# Side-chain substitutions in a minibinder against an HxlR family regulator

The target is an HxlR family transcriptional regulator from Bacillales.

Target sequence: MDNKPDHCRVATTMEMIIGKWKIAIMLNLVHYGTMRFSELQHVMPGVTQKVLTSHLRDLEQEGIVERVVYPQVPPKVEYSMTEYGKSLQTILEMMHDWGEAHIQRKTQMLFSKGTDNQKDKNN

Starting binder: MYRELLSQMLLAYNAYLPYEEDKKKFKKEIKKLKKLVKKIEDEELRKKFEYFIEVVEKAAEGDKEAQALVLDTIFSVLKKVRKLQQ

Here is the predicted structure of the unmutated complex.
Amino acid sequence: MDNKPDHCRVATTMEMIIGKWKIAIMLNLVHYGTMRFSELQHVMPGVTQKVLTSHLRDLEQEGIVERVVYPQVPPKVEYSMTEYGKSLQTILEMMHDWGEAHIQRKTQMLFSKGTDNQKDKNN
Amino acid sequence: MYRELLSQMLLAYNAYLPYEEDKKKFKKEIKKLKKLVKKIEDEELRKKFEYFIEVVEKAAEGDKEAQALVLDTIFSVLKKVRKLQQ
Repeated sequence: MDNKPDHCRVATTMEMIIGKWKIAIMLNLVHYGTMRFSELQHVMPGVTQKVLTSHLRDLEQEGIVERVVYPQVPPKVEYSMTEYGKSLQTILEMMHDWGEAHIQRKTQMLFSKGTDNQKDKNN
Repeated sequence: MYRELLSQMLLAYNAYLPYEEDKKKFKKEIKKLKKLVKKIEDEELRKKFEYFIEVVEKAAEGDKEAQALVLDTIFSVLKKVRKLQQ
């Protein structure tokens, strides 16, 4: 039995969201639903076929995206977000909320330092 | 209505990503989004879309702080739309 220890779950999650195209793919699939490769390429101008193929493969291997092949001529291949993949979008939304609050807190700290000698005396 | 708005926001974001390769595509999608945004009745949603537009236009021109905020503005819009659909 060749069991490697799994990589850190945090590191795995970061690897999935690193890169502008992976997040864009997820946003488009959640919004549009099931899409063919050519449809994704059409709404994402500038992504190369190589990059899109690589990212879709990665997302499929991680269970974020489902790939379905319909055996017809020519074969129809469709992609959609899995329920597991949609849960990752929830995590991204939580990271957004934290980041927004963090930036607001950091901005308040800068304003307090800039005006500290005049207005914070009453607290 | 929200589906068309969200589609147009995503088209603008998708065109922003390769801005250096096709600036005209990005400007076209932003124009379309601005037209739709004027029709939004909910003031808070309209302001969130206006902020997305401001941020993504600055990011496209190279503003590094704006580039770091683009996704935040998208999620802020998505969150508000979800609340309005409840």

Every structure and outcome here comes from a model's prediction, and none from an experiment.

## Arg3Thr

Arg3, in the binder's first helix, hydrogen-bonds to the backbone of target His31. In this model, Arg3Thr appears to leave binding about where it was. The shorter threonine only grazes His31, which suggests the hydrogen bond is dispensable. The starting sequence remains the working design.

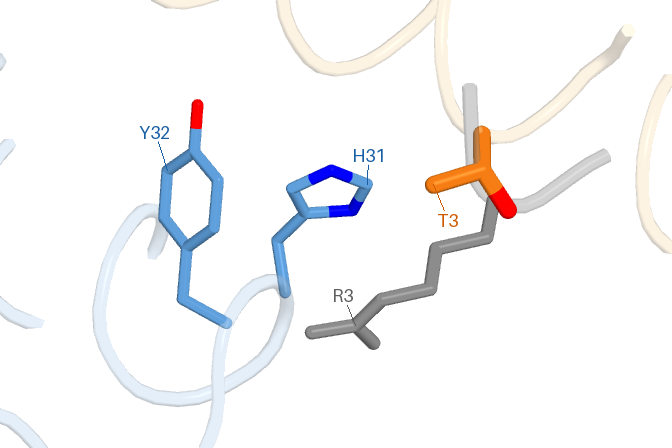
Arg3Thr near target His31 and Tyr32, with the old side chain gray, the new one orange and target residues blue. These views use one predicted model apiece and draw its polar contacts as dashes; the text follows the consensus of the predictions, so the two can differ.

## Phe75Met

Phe75, in the binder's fourth helix, lies against target Leu27, Leu92, Glu93 and His96. Against the working design, Phe75Met is predicted to be roughly equivalent, and it is not kept. Methionine loses Leu27 but retains the others, so a flexible hydrophobic chain can apparently stand in for the ring.

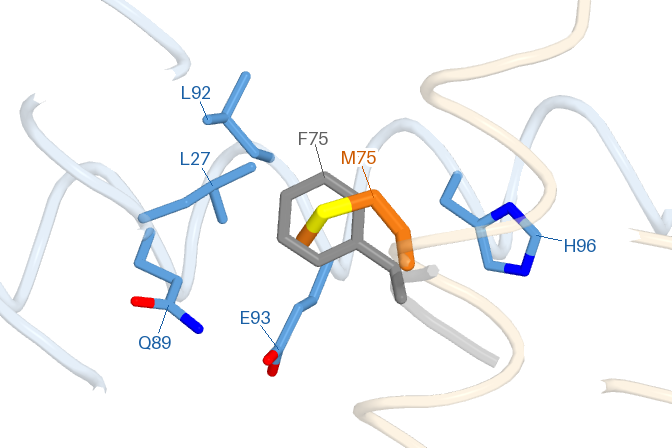
Phe75Met with target Leu27, Gln89, Leu92, Glu93 and His96.

## Ser7Gln

Binder Ser7, in the first helix, hydrogen-bonds to target His31 through both backbone and side chain, and rests against Tyr32. Ser7Gln brings a loss in predicted binding and is dropped. The variant cannot be placed reliably on the target. Glutamine is still polar, so its extra length may be the problem.

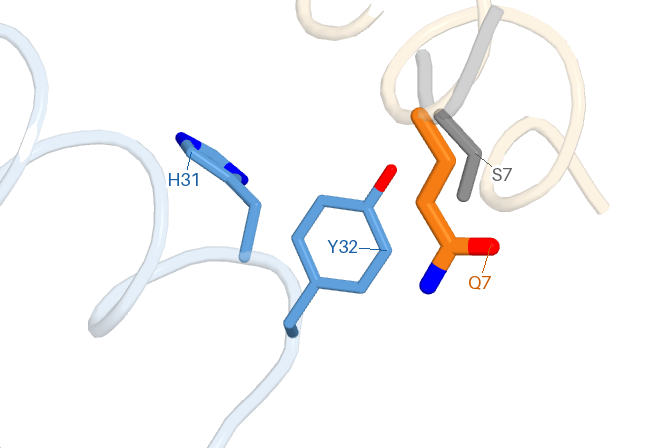
Ser7Gln beside target His31 and Tyr32.

## Leu69Arg

Leu69, in the binder's fourth helix, only brushes target Ile103. When Leu69Arg is introduced, the modelled complex is about as tight as before. Arginine makes the same glancing contact, so this position probably contributes little. Leucine stays.

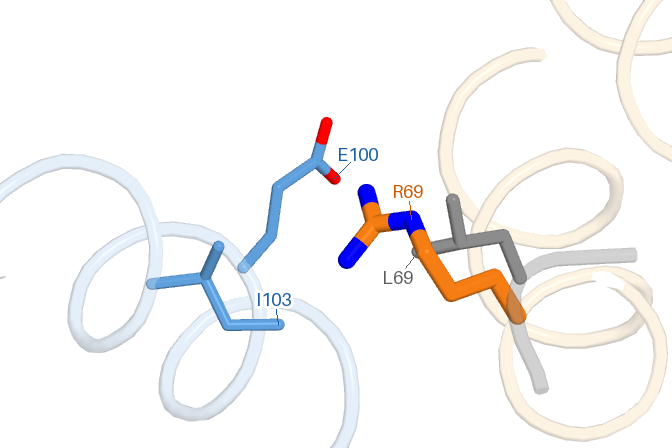
Leu69Arg near target Glu100 and Ile103.

## Ser7Phe

This substitution puts an aromatic ring in place of the binder serine that meets target His31 and Tyr32. In this model, Ser7Phe leaves the binder far worse at binding, and it is discarded. No dependable pose emerges. Together with glutamine, this suggests a tight spot suited to a small hydrogen-bonding side chain.

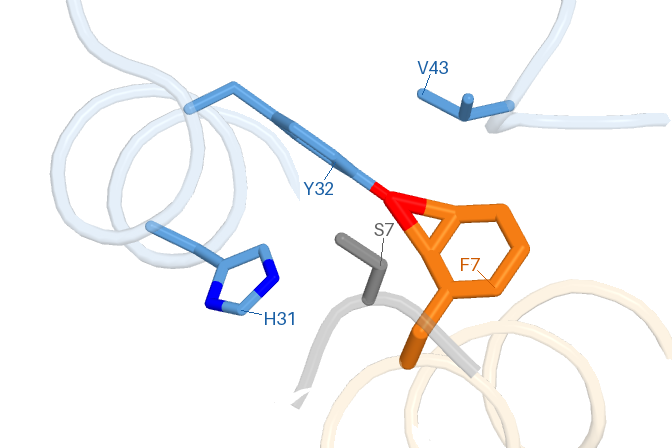
Ser7Phe with target His31, Tyr32 and Val43.

## Tyr13Glu

Tyr13, in the binder's first helix, sits against target Ala24. Compared with the working design, Tyr13Glu is predicted to be much weaker, so tyrosine stays. The variant's binding mode is uncertain, but replacing a ring with a charge beside a nonpolar surface plausibly costs both packing and desolvation energy.

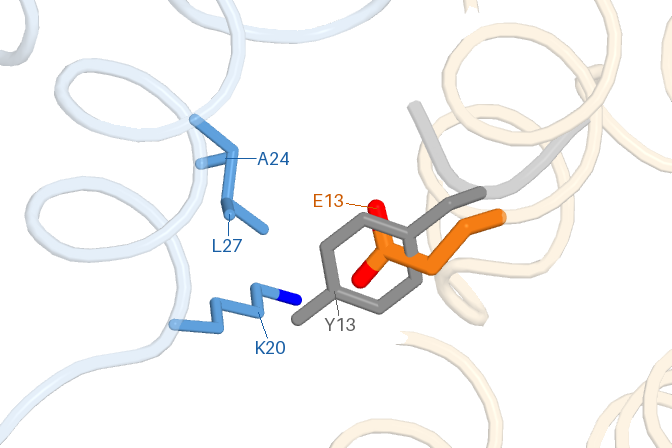
Tyr13Glu, overlaid on the earlier design's pose, with target Lys20, Ala24 and Leu27.

## Asn14Ser

Asn14, in the binder's first helix, hydrogen-bonds to target Asn28 and the Val43 backbone, and contacts Val43 and Met44. Asn14Ser brings a large gain in predicted binding and becomes the working design.

Serine gives up those hydrogen bonds and nestles against target Met44 and Pro45. Binder Ser7 gains a hydrogen bond to target Tyr32, binder Leu10 reaches target Asn28, and binder Leu11 meets target Pro45, while binder Lys25 loses its hold on that proline. The smaller side chain probably lets the helix settle more snugly, which could outweigh the lost bonds.

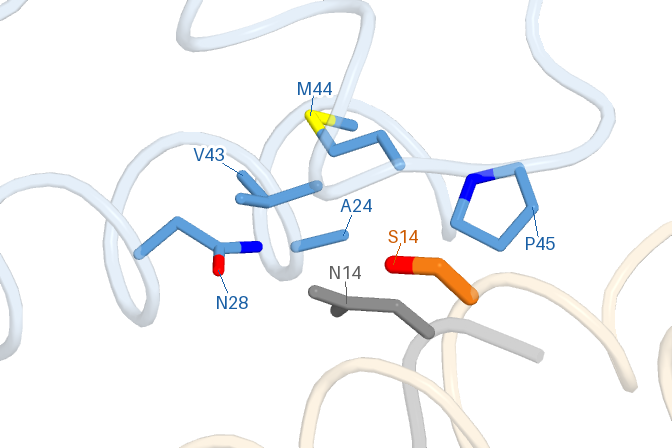
Asn14Ser among target Ala24, Asn28, Val43, Met44 and Pro45.

## Leu6Pro

Leu6, in the binder's first helix, leans on target His31. With Leu6Pro introduced, the modelled complex is far weaker, and leucine is retained. Proline still touches His31, so the contacts do not explain the loss. Lacking a backbone NH, it likely disturbs a helix that carries much of the interface.

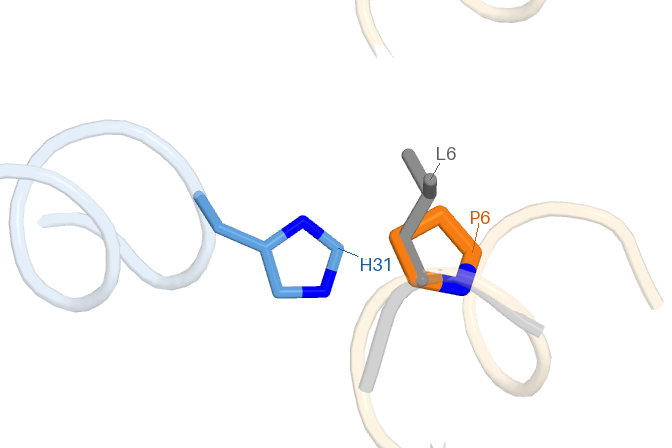
Leu6Pro beside target His31.

## Asp72Gly

Asp72, in the binder's fourth helix, rests against target His96 and hydrogen-bonds to it through backbone and side chain. In this model, Asp72Gly appears to leave the binder worse at binding, and it is set aside. Only the backbone bond survives, and target Pro45 trades its contact with binder Ser14 for one with binder Lys25. Either the missing side chain or that shift could contribute.

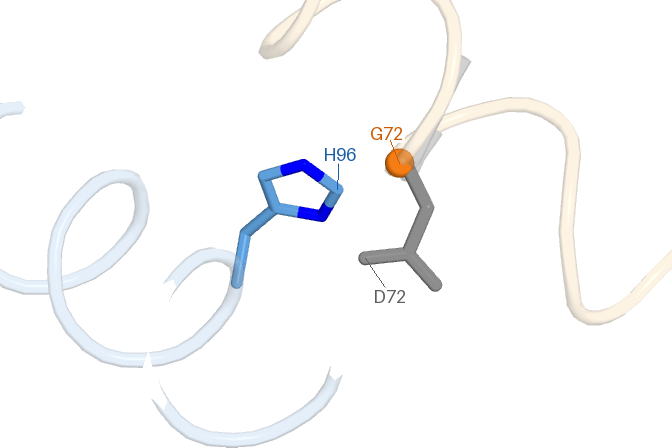
Asp72Gly next to target His96.

## Leu11Lys

Leu11, in the binder's first helix, contacts target Val43 and Pro45. Against the working design, Leu11Lys is predicted to be stronger, so it is carried forward alongside Ser14. Lysine keeps both contacts, and binder Glu29 now also reaches target Pro45. No new salt bridge accounts for the gain. Possibly the lysine's hydrocarbon stem does the packing while its charged tip stays in water.

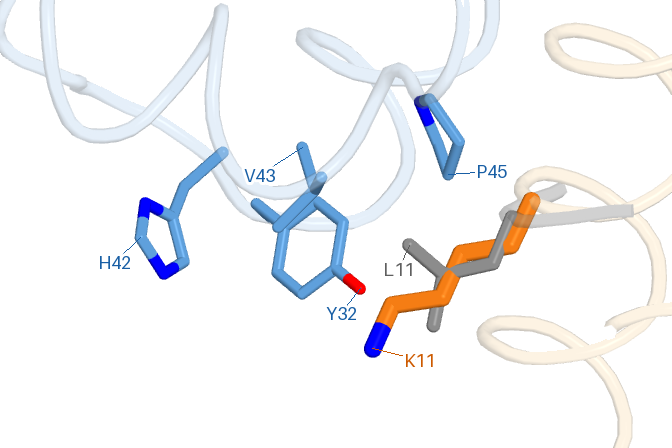
Leu11Lys with target Tyr32, His42, Val43 and Pro45.

## Asp72Gly with Lys11 present

In the updated working design, binder Asp72 still hydrogen-bonds to target His96 through backbone and side chain. This time Asp72Gly makes little difference to predicted binding, and it is not adopted. Again only the backbone bond remains, but now without the shift at target Pro45. The aspartate's value seems to depend on the surrounding design, so its side-chain bond cannot be called essential.

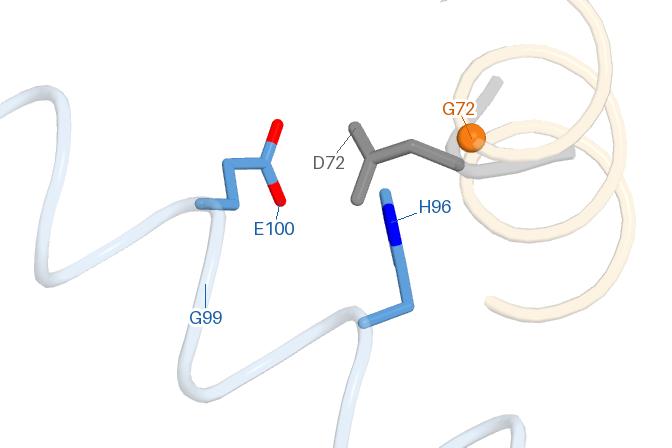
Asp72Gly with target His96, Gly99 and Glu100.

## Ser14Tyr

Binder Ser14 tucks against target Met44 and Pro45. When Ser14Tyr is introduced, the predicted complex is much weaker, so serine stays. The model finds no convincing pose. With serine ahead of both asparagine and tyrosine, limited space is the simplest explanation.

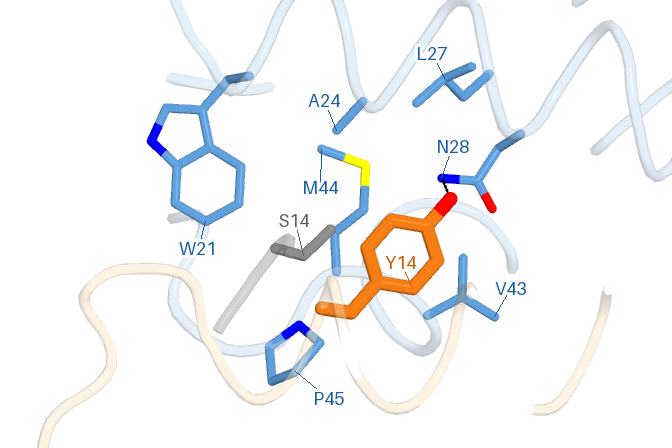
Ser14Tyr among target Trp21, Ala24, Leu27, Asn28, Val43, Met44 and Pro45.

## Lys25Leu

Lys25, in the binder's second helix, now only skims target Pro45 and Gly46. In this model, Lys25Leu leaves binding essentially unchanged, and it is not carried forward. Leucine does settle against Pro45, but extra packing here apparently adds little.

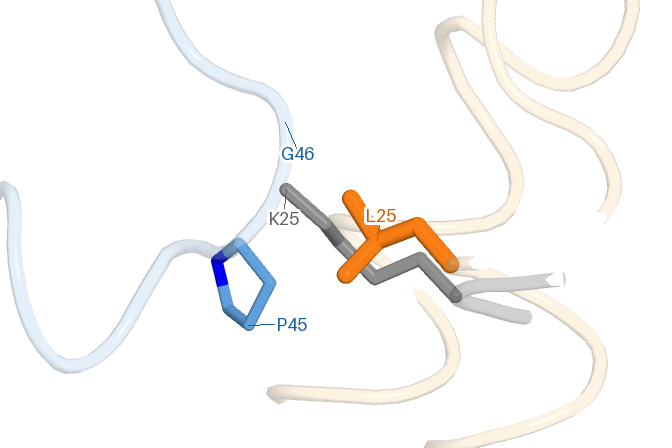
Lys25Leu beside target Pro45 and Gly46.

## Arg3Lys

Binder Arg3 still donates its hydrogen bond to the target His31 backbone. Relative to the working design, Arg3Lys is predicted to be about equivalent, so arginine remains. Lysine keeps the charge but hardly reaches His31. Taken with threonine, this suggests that neither the bond nor the charge matters much.

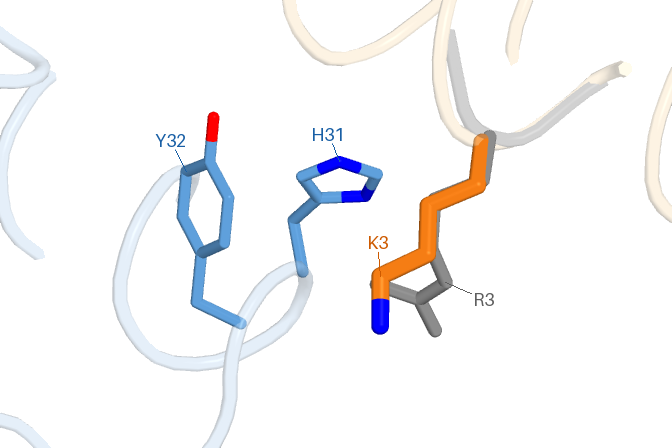
Arg3Lys near target His31 and Tyr32.

## Pro18Ala

Pro18, in the loop after the binder's first helix, lies against target Trp21 and Gly46. Pro18Ala makes no real difference to predicted binding and is not kept. Alanine preserves both contacts, so the proline ring itself seems unnecessary.

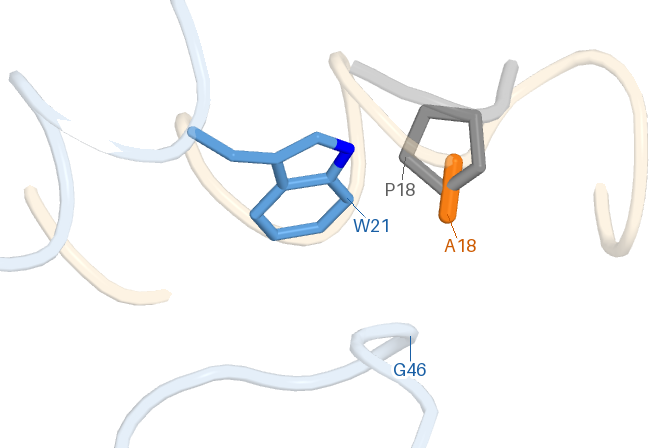
Pro18Ala with target Trp21 and Gly46.

## Pro18Ile

Here a larger, branched side chain replaces the binder proline facing target Trp21 and Gly46. With Pro18Ile, the modelled complex is weaker, and proline stays. Both contacts persist and binder Lys25 moves against target Gly46, so lost contacts are not the cause. Since alanine is tolerated, isoleucine may crowd the site or strain the loop.

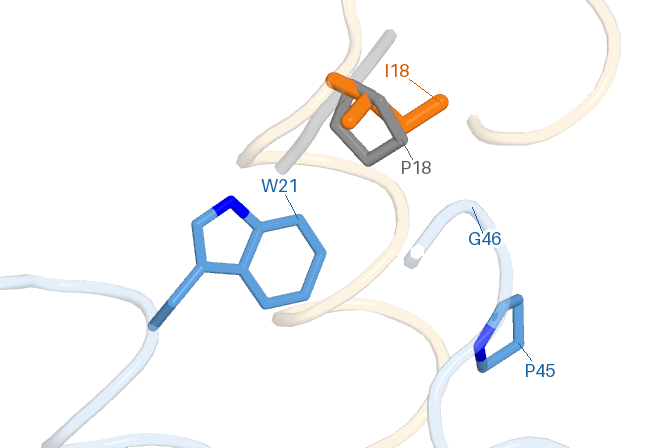
Pro18Ile with target Trp21, Pro45 and Gly46.

## The resulting design

The best design carries Asn14Ser and Leu11Lys. It is predicted to bind far better than the starting binder, and its interface is modelled with confidence.

Final binder: MYRELLSQMLKAYSAYLPYEEDKKKFKKEIKKLKKLVKKIEDEELRKKFEYFIEVVEKAAEGDKEAQALVLDTIFSVLKKVRKLQQ

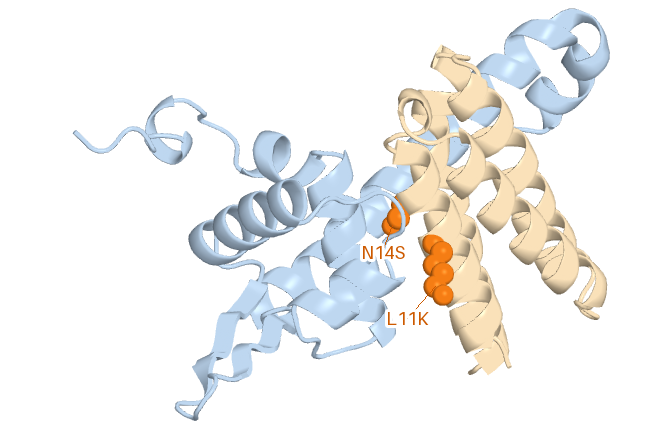
The whole final complex, with the target pale blue, the binder pale orange and the side chains that differ from the start as orange spheres.

## What this target wants

The predictions favor an intact first helix running from target His31 and Tyr32 to Lys20 and Trp21, close against the Met44–Pro45 loop. On the binder, they favor small polar residues at 7 and 14, lysine over leucine at 11, tyrosine over glutamate at 13, and a compact residue at 18. Binder Leu10 and Leu17 add hydrophobic contacts, and Ala15 forms a backbone hydrogen bond with target Pro45, though none of these was varied.

In the binder's fourth helix, phenylalanine or methionine serves at 75, against target Leu92 and His96, and aspartate is the safer choice at 72. Also modelled, but untested, are binder Leu71 against target Ile23 and salt bridges from binder Lys79 and Arg82 to target Asp97 and Glu93, respectively.

Binder positions 3, 25 and 69 tolerate the substitutions tried. The predictions argue against bulk at 7, 14 or 18, a negative charge at 13, and proline at 6.